The target is a metallo-beta-lactamase domain-containing protein.

Target sequence: MENNQYNVVIDDAWFTVSQLDEATFAISEYGHWEKVHSFLLIGDERAALIDTGLGIDNMRRMTDQLTDLPMIVLTTHVHADHIGGHGQYGEIYVHEAEEDWLVSGIQKLSIEQIRKDISRDITRPVPASFDPATYTPYQGQPTGLLRDGDVIELGGRSLVIYHTPGHSPGHIAVLDTNRGYLFTGDLLYDETPVYAFYPTTSPEDLVNSLERIANLGGVKRIYGSHNTLGLDPALLAVVQEAVRELREKDLVRFGTGIHRFNGFSVQF

Starting nanobody, numbered sequentially rather than by an antibody scheme: DVQLVESGGGLVQPGGSLRLSCAASESIVSRNAMAWYRQGPGEQRELVAVISRSGSTEYADSVKGRFTISRDNAKNMVYLLMSNLRPEDTAVYYCNRLYLEPWGQGTQVTVSS

In silico complex, binder last:
Amino acid sequence: MENNQYNVVIDDAWFTVSQLDEATFAISEYGHWEKVHSFLLIGDERAALIDTGLGIDNMRRMTDQLTDLPMIVLTTHVHADHIGGHGQYGEIYVHEAEEDWLVSGIQKLSIEQIRKDISRDITRPVPASFDPATYTPYQGQPTGLLRDGDVIELGGRSLVIYHTPGHSPGHIAVLDTNRGYLFTGDLLYDETPVYAFYPTTSPEDLVNSLERIANLGGVKRIYGSHNTLGLDPALLAVVQEAVRELREKDLVRFGTGIHRFNGFSVQF
Amino acid sequence: DVQLVESGGGLVQPGGSLRLSCAASESIVSRNAMAWYRQGPGEQRELVAVISRSGSTEYADSVKGRFTISRDNAKNMVYLLMSNLRPEDTAVYYCNRLYLEPWGQGTQVTVSS
């Protein structure tokens, strides 16, 4: 059972599209263990698509039903479950620290492991064209590079880019300043730990990034890229306390394990 | 920090030419699609010309055949060569990374007899 606090406006064989408000949608892949969410934000002049999911099925089948506006893709970070549909779109933006990963691929990840992960625990029909044995993460040149503090105007709707490294070196969070929506990617979500125990991660950066978003004003809803769709902004107070606890106990280092708090957890 | 400084505007007669320049922060021009926009009095800012990272160009219908966008990656410069100017081209002209902020101050182009 998917998270049902929002109206489902398209329940496709693979995708579930939930309406978050009159011009904001989540495109979710509940048939995969990642339970990943991509987000479509529609302005007056253009739309932004935050991530493109797993690439198991064609995300344009969903976005074409929702808007005819020109679309730009914002990449929270370059991992296979967030860039899978990037090749279906023409305008791709990524933080400058992950340009090389998007262009040349993440050479530190085994293709065999990626293919095992993409095929694990599938619970919904996949398209006949999907073959885990030939699955390859998207590679391509971005339209442009994002930096901390960049602003994107969609027409009556402004998005602010926050560089929030830790889970990856170029991870970003996106704040919709008009609606108070904070899209946290893999910086903050519930149920499973947000990890920072690989060589490409930084526990210290992750905790600094968590602290930074917890101190933002005007957040009315948190949208992480995995698991529960939509989290209460009261979670940010828990994050503030968690950051304090982790630092006081000298736990912000590789190898200190899983640290659980009320509503989220991290793994170093 | 992204900084953008536009220059080369001025007063010109109809049918005349101007070359606008945009000096951008280090590494901005070579790593982004770049664009020129313009904003006339009481109007919304509109996209005029785009040059991709690979050098492909696109233009608004109102300026096709009259304007040419170009870039010099080594100098972090973007240019707009405007020819056969018309009074309706009067505007403040801005350069930027395609679809991103912040904006520079712009440069005023006034086409008037």

All structures and binding outcomes here are computed, with no affinity measurements behind them.

What does L98K do in the binder's CDR3? Result: it scores far below the starting design, which remains the incumbent. L98 has a backbone hydrogen bond to target Y93, but the lysine variant has no reliable pose. Since lysine keeps the same backbone, the trouble probably lies in its long, charged side chain.

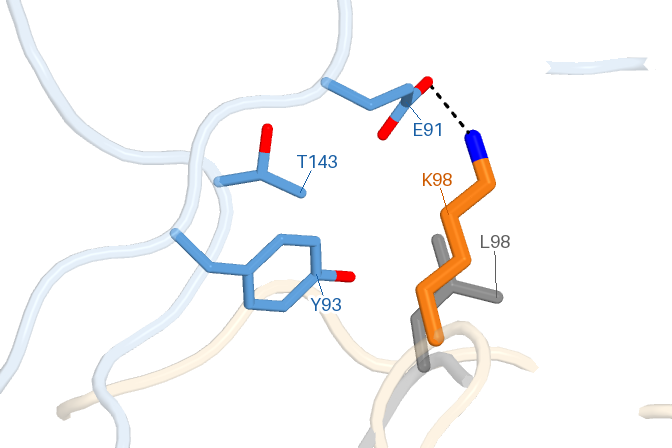
L98K near target E91, Y93 and T143, with the old side chain gray, the new one orange and target residues blue. Each close-up shows one of several predicted models, with close polar atoms joined by dashes; the discussion ignores those that don't recur across predictions.

How does L98N fare together with A33R in CDR1? Result: the pair brings a large predicted loss. A33 makes a backbone-to-backbone hydrogen bond with target T143, and neither this nor the L98 bond can be confirmed in the variant's uncertain pose. Arginine may crowd the site, or asparagine may be too polar; the trial cannot tell which.

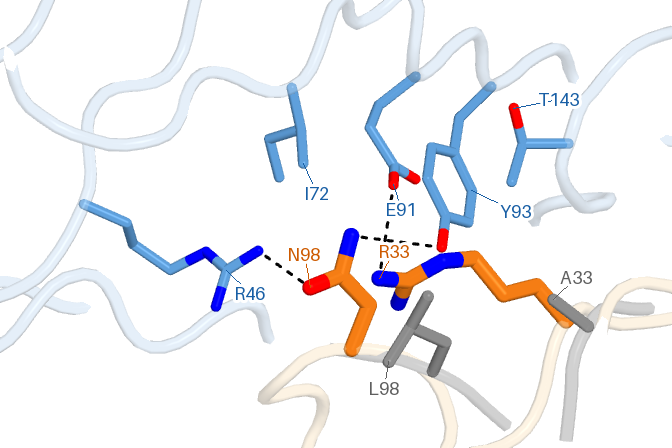
L98N and A33R with target R46, I72, E91, Y93 and T143.

What follows from S54D in CDR2? Result: it scores above the incumbent and is carried forward. Neither serine nor aspartate touches the target consistently, so the contacts leave this gain unexplained.

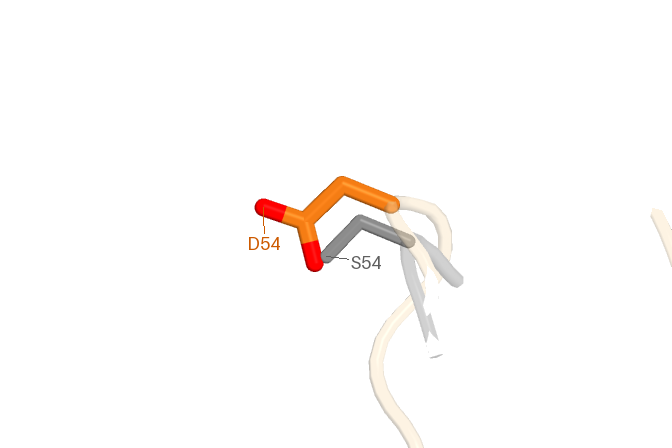
S54D, with no target residue close enough to be drawn.

What happens with R53E in CDR2 plus Y99F in CDR3? Result: the combination is computed to be strongly unfavorable. Binder R53 forms a salt bridge with target E99, lies against Q141 and P142, and hydrogen-bonds to the P142 backbone. Binder Y99 rests on target R46, I72 and E91. The variant cannot be placed reliably. Turning a salt bridge into repulsion is the likelier cause, though neither replacement is tested alone.

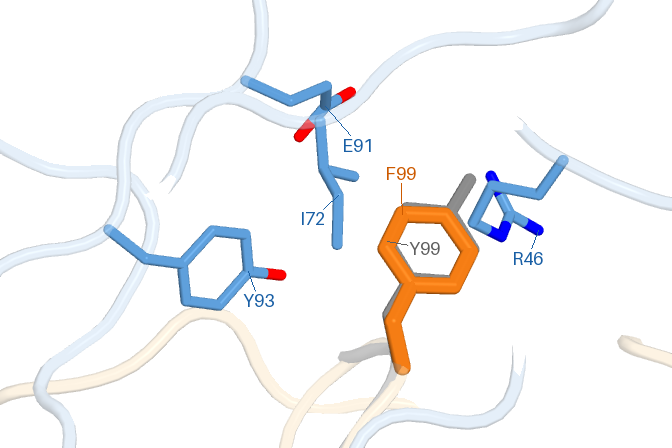
Y99F beside target R46, I72, E91 and Y93.

How do I28L in CDR1 and Y99H compare with the incumbent? Result: they score far below it. Binder I28 only grazes target R147, while histidine offers a smaller, polar ring to the patch that Y99 covers. The pose becomes uncertain, and either a reshaped CDR1 or poorer packing could be responsible.

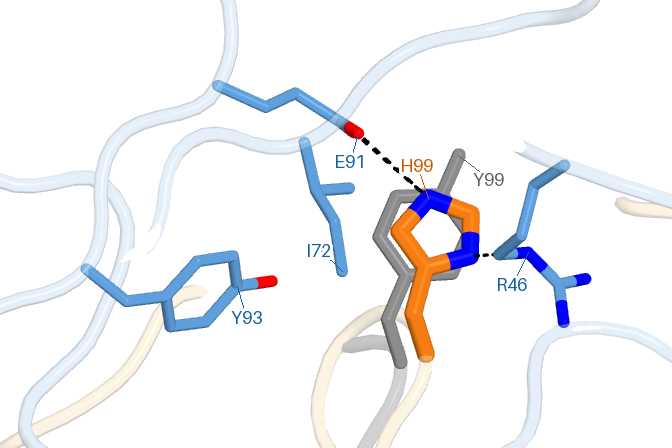
Y99H beside target R46, I72, E91 and Y93.

What is the effect of R97K in CDR3? Result: a large predicted loss. Binder R97 both forms a salt bridge with target D150 and hydrogen-bonds to the backbone of L145. Lysine keeps the charge, yet yields no dependable pose, suggesting that arginine's reach and multiple hydrogen-bond donors matter.

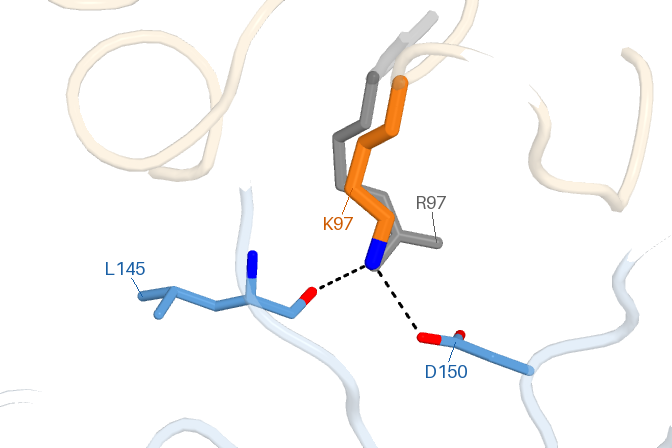
R97K with target L145 and D150.

What about Y99F with its CDR3 neighbor L100F? Result: the pair scores below the incumbent. Binder F100 keeps leucine's contacts with target Y93, L146 and I152 and adds D150. Binder F99 keeps R46 and gains a backbone bond to target E153, but leaves I72 and E91. Elsewhere, binder R31 and R53 gain contacts with target L145, while R31 loses its salt bridge to target E99 and L98 loses its bond to Y93. The interface appears to shift, trading away useful contacts.

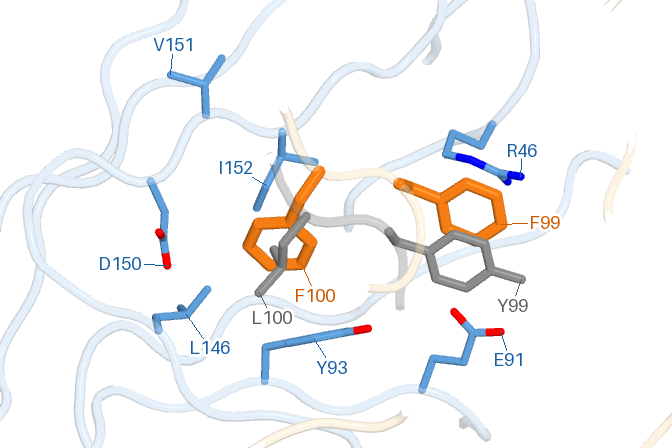
Y99F and L100F among target R46, E91, Y93, L146, D150 and I152.

How does Y99V do alongside L100F? Result: this pair is also computed to be unfavorable. Valine contacts target R46, I72 and I152 and bonds to the E153 backbone, while F100 sits as in the previous trial. Binder R31 again gains a backbone bond to target L145, and the same salt bridge and L98 bond disappear. The shared bulky F100 is the natural suspect, although it is never isolated.

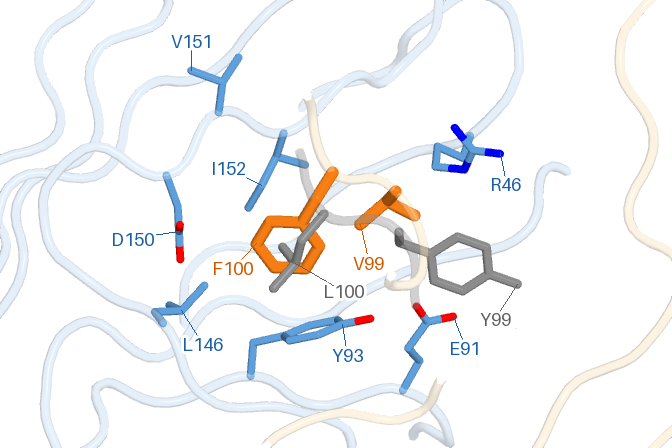
Y99V and L100F among target R46, E91, Y93, L146, D150 and I152.

What does L100D do on its own? Result: it scores far below the incumbent. Leucine nestles against target Y93, L146 and I152, whereas the aspartate variant finds no convincing pose. A negative charge is probably costly on this hydrophobic patch, especially near target D150.

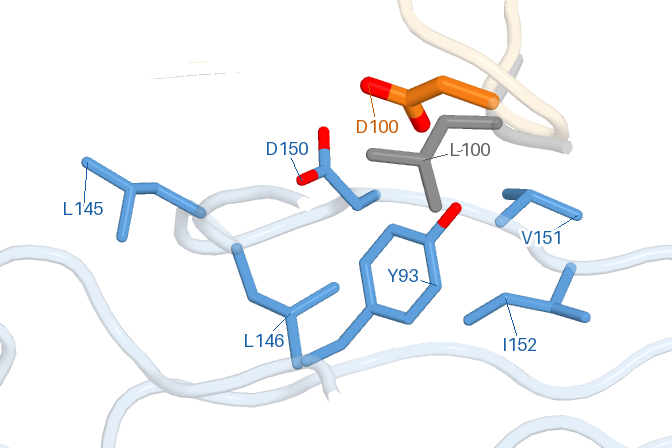
L100D laid onto the earlier design's pose, near target Y93, L146, D150 and I152.

What comes of R31Y in CDR1? Result: the predicted loss is large. In the incumbent, R31 forms salt bridges with target E96 and E99 and leans on L145. Tyrosine might pack there but cannot balance those charges, which may explain why the pose becomes unreliable.

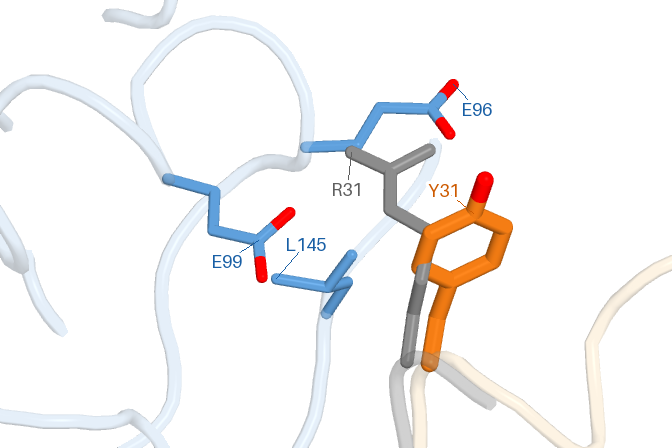
R31Y with target E96, E99 and L145.

How does R31K fare with Y99E? Result: together they are computed to be highly unfavorable, and no pose is trustworthy. Lysine keeps the charge at binder position 31 but has less reach than arginine. Glutamate at binder position 99 replaces a ring with an acid beside target I72 and E91. Either could account for the drop.

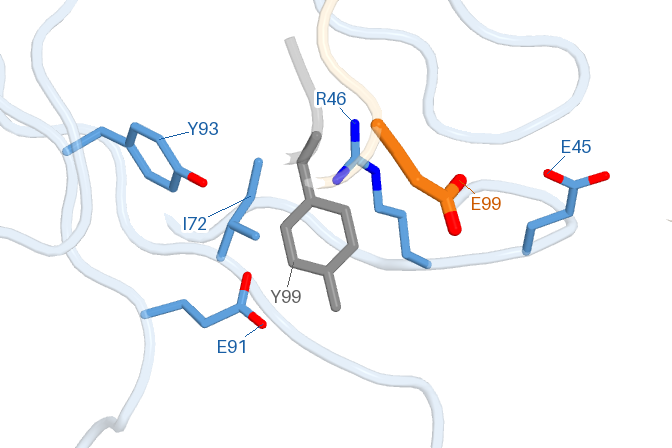
Y99E near target E45, R46, I72, E91 and Y93.

What happens with R97D? Result: it scores far below the incumbent, with no settled pose. Aspartate cannot donate arginine's hydrogen bond to the target L145 backbone and would be expected to repel D150. Taken with R97K, this points to a need for both arginine's charge and its shape.

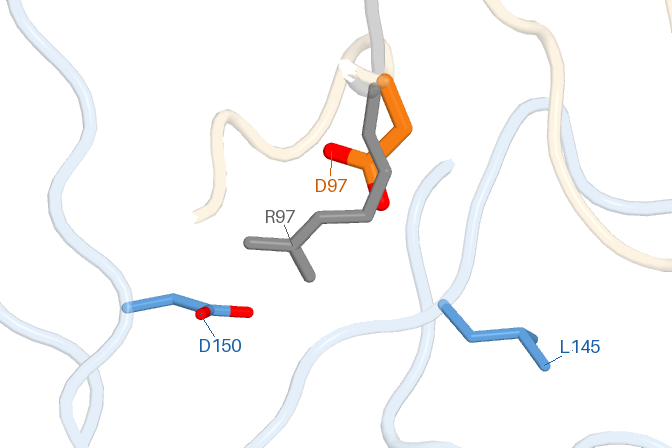
R97D laid onto the earlier design's pose, with target L145 and D150.

What does L100I change? Result: it gives a predicted gain and joins S54D in the incumbent. Isoleucine retains the contacts with target Y93 and L146 and exchanges I152 for D150. It has leucine's size and hydrophobicity but branches closer to the backbone, which may fit better; the contact exchange alone does not explain the gain.

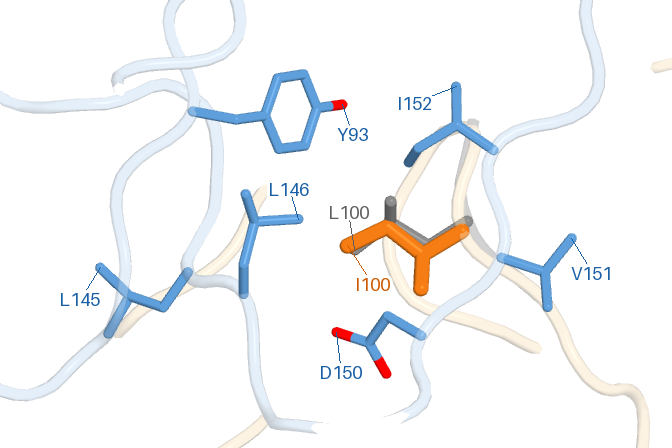
L100I among target Y93, L146, D150 and I152.

What is the effect of N32G in CDR1? Result: the replacement is computed to be very unfavorable. Binder N32 lies against target G144 and hydrogen-bonds to the L145 backbone. Glycine removes the side chain and may loosen the loop, plausible reasons why no clear pose emerges.

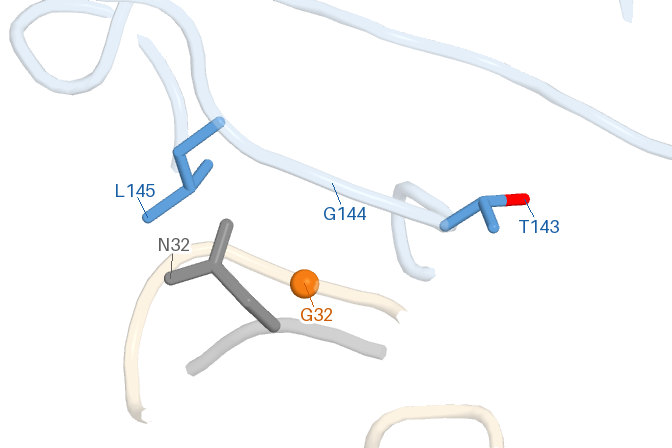
N32G with target T143, G144 and L145.

How about A33S? Result: a large predicted loss follows, and the pose is uncertain. Serine could in principle keep alanine's backbone bond to target T143, so that contact does not explain the outcome. With A33R also in a losing design, the site may tolerate little added bulk or polarity.

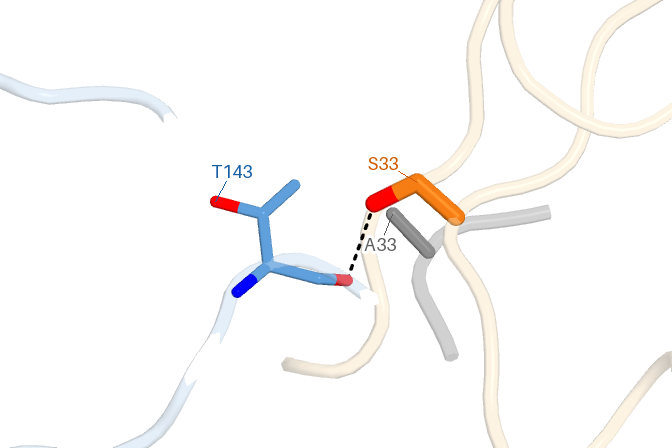
A33S beside target T143.

What do Y99F and E101V do together in CDR3? Result: they score above the incumbent, and both are carried forward. Binder F99 keeps the contacts with target R46 and I72 and adds E91 and Y93. V101 preserves the backbone bond and packing with target V151, and rests against E153, where glutamate had placed a like charge. Binder I100 meanwhile leaves target Y93 and L146 for I152. Relief of repulsion and better ring packing are both plausible, and neither replacement can take sole credit. Still, Y99F is evidently compatible with a predicted gain, which points toward its partners in the earlier losses.

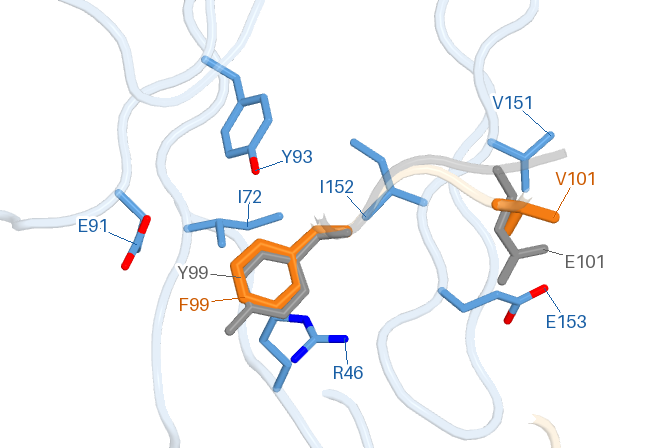
Y99F and E101V with target R46, I72, E91, Y93, V151 and E153.

What does F99R do? Result: it scores about level with the incumbent, which keeps F99. Arginine contacts the same target residues, R46, I72, E91 and Y93, and adds a salt bridge with E91, but brings its positive charge close to R46. Attraction and repulsion may roughly cancel, and a ring appears not to be essential here.

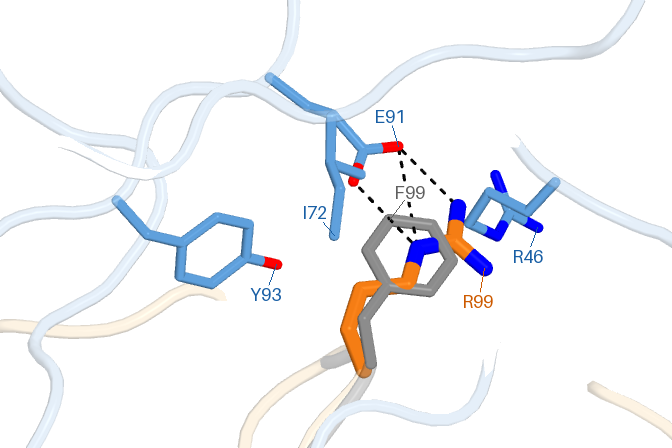
F99R with target R46, I72, E91 and Y93.

The best design overall carries S54D, Y99F, L100I and E101V. It scores far above the start and has a confidently predicted interface.

Final sequence: DVQLVESGGGLVQPGGSLRLSCAASESIVSRNAMAWYRQGPGEQRELVAVISRDGSTEYADSVKGRFTISRDNAKNMVYLLMSNLRPEDTAVYYCNRLFIVPWGQGTQVTVSS

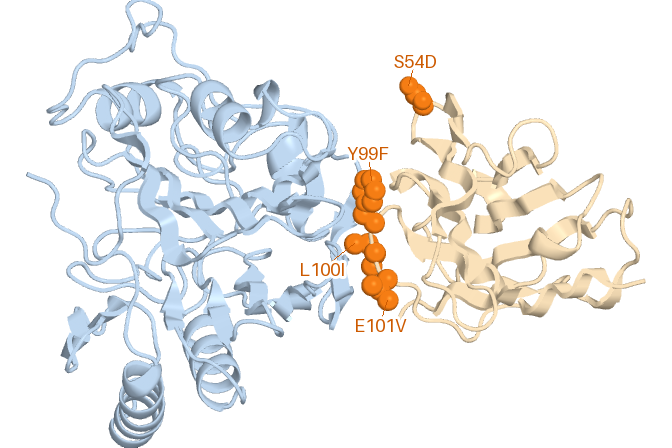
The final complex, with the target pale blue, the binder pale orange and the side chains that differ from the start as orange spheres.

The predictions favor a binder that meets this target's acidic residues with arginines: R31 and R53 facing target E99, and R97 linking D150 with the L145 backbone. Along the target's T143 to L145 stretch, they favor the hydrogen-bonding N32 and the small A33, with L98 kept for its place against target Y93. Every design that alters one of these binder positions shows a large predicted loss, although the evidence at 53 comes only from a paired replacement.

The rest of CDR3 offers more room. At binder position 99, the predictions favor a side chain big enough to cover target R46, I72, E91 and Y93, with phenylalanine and arginine about equal. At 100 they favor isoleucine near target D150 and I152, and at 101 an uncharged valine beside V151 and E153, as tested with F99. Aspartate at binder position 54 is favored without any steady contact. The predictions argue against placing acids opposite the target's acids, assuming lysine can stand in for arginine, and, more tentatively, putting a bulky ring at position 100.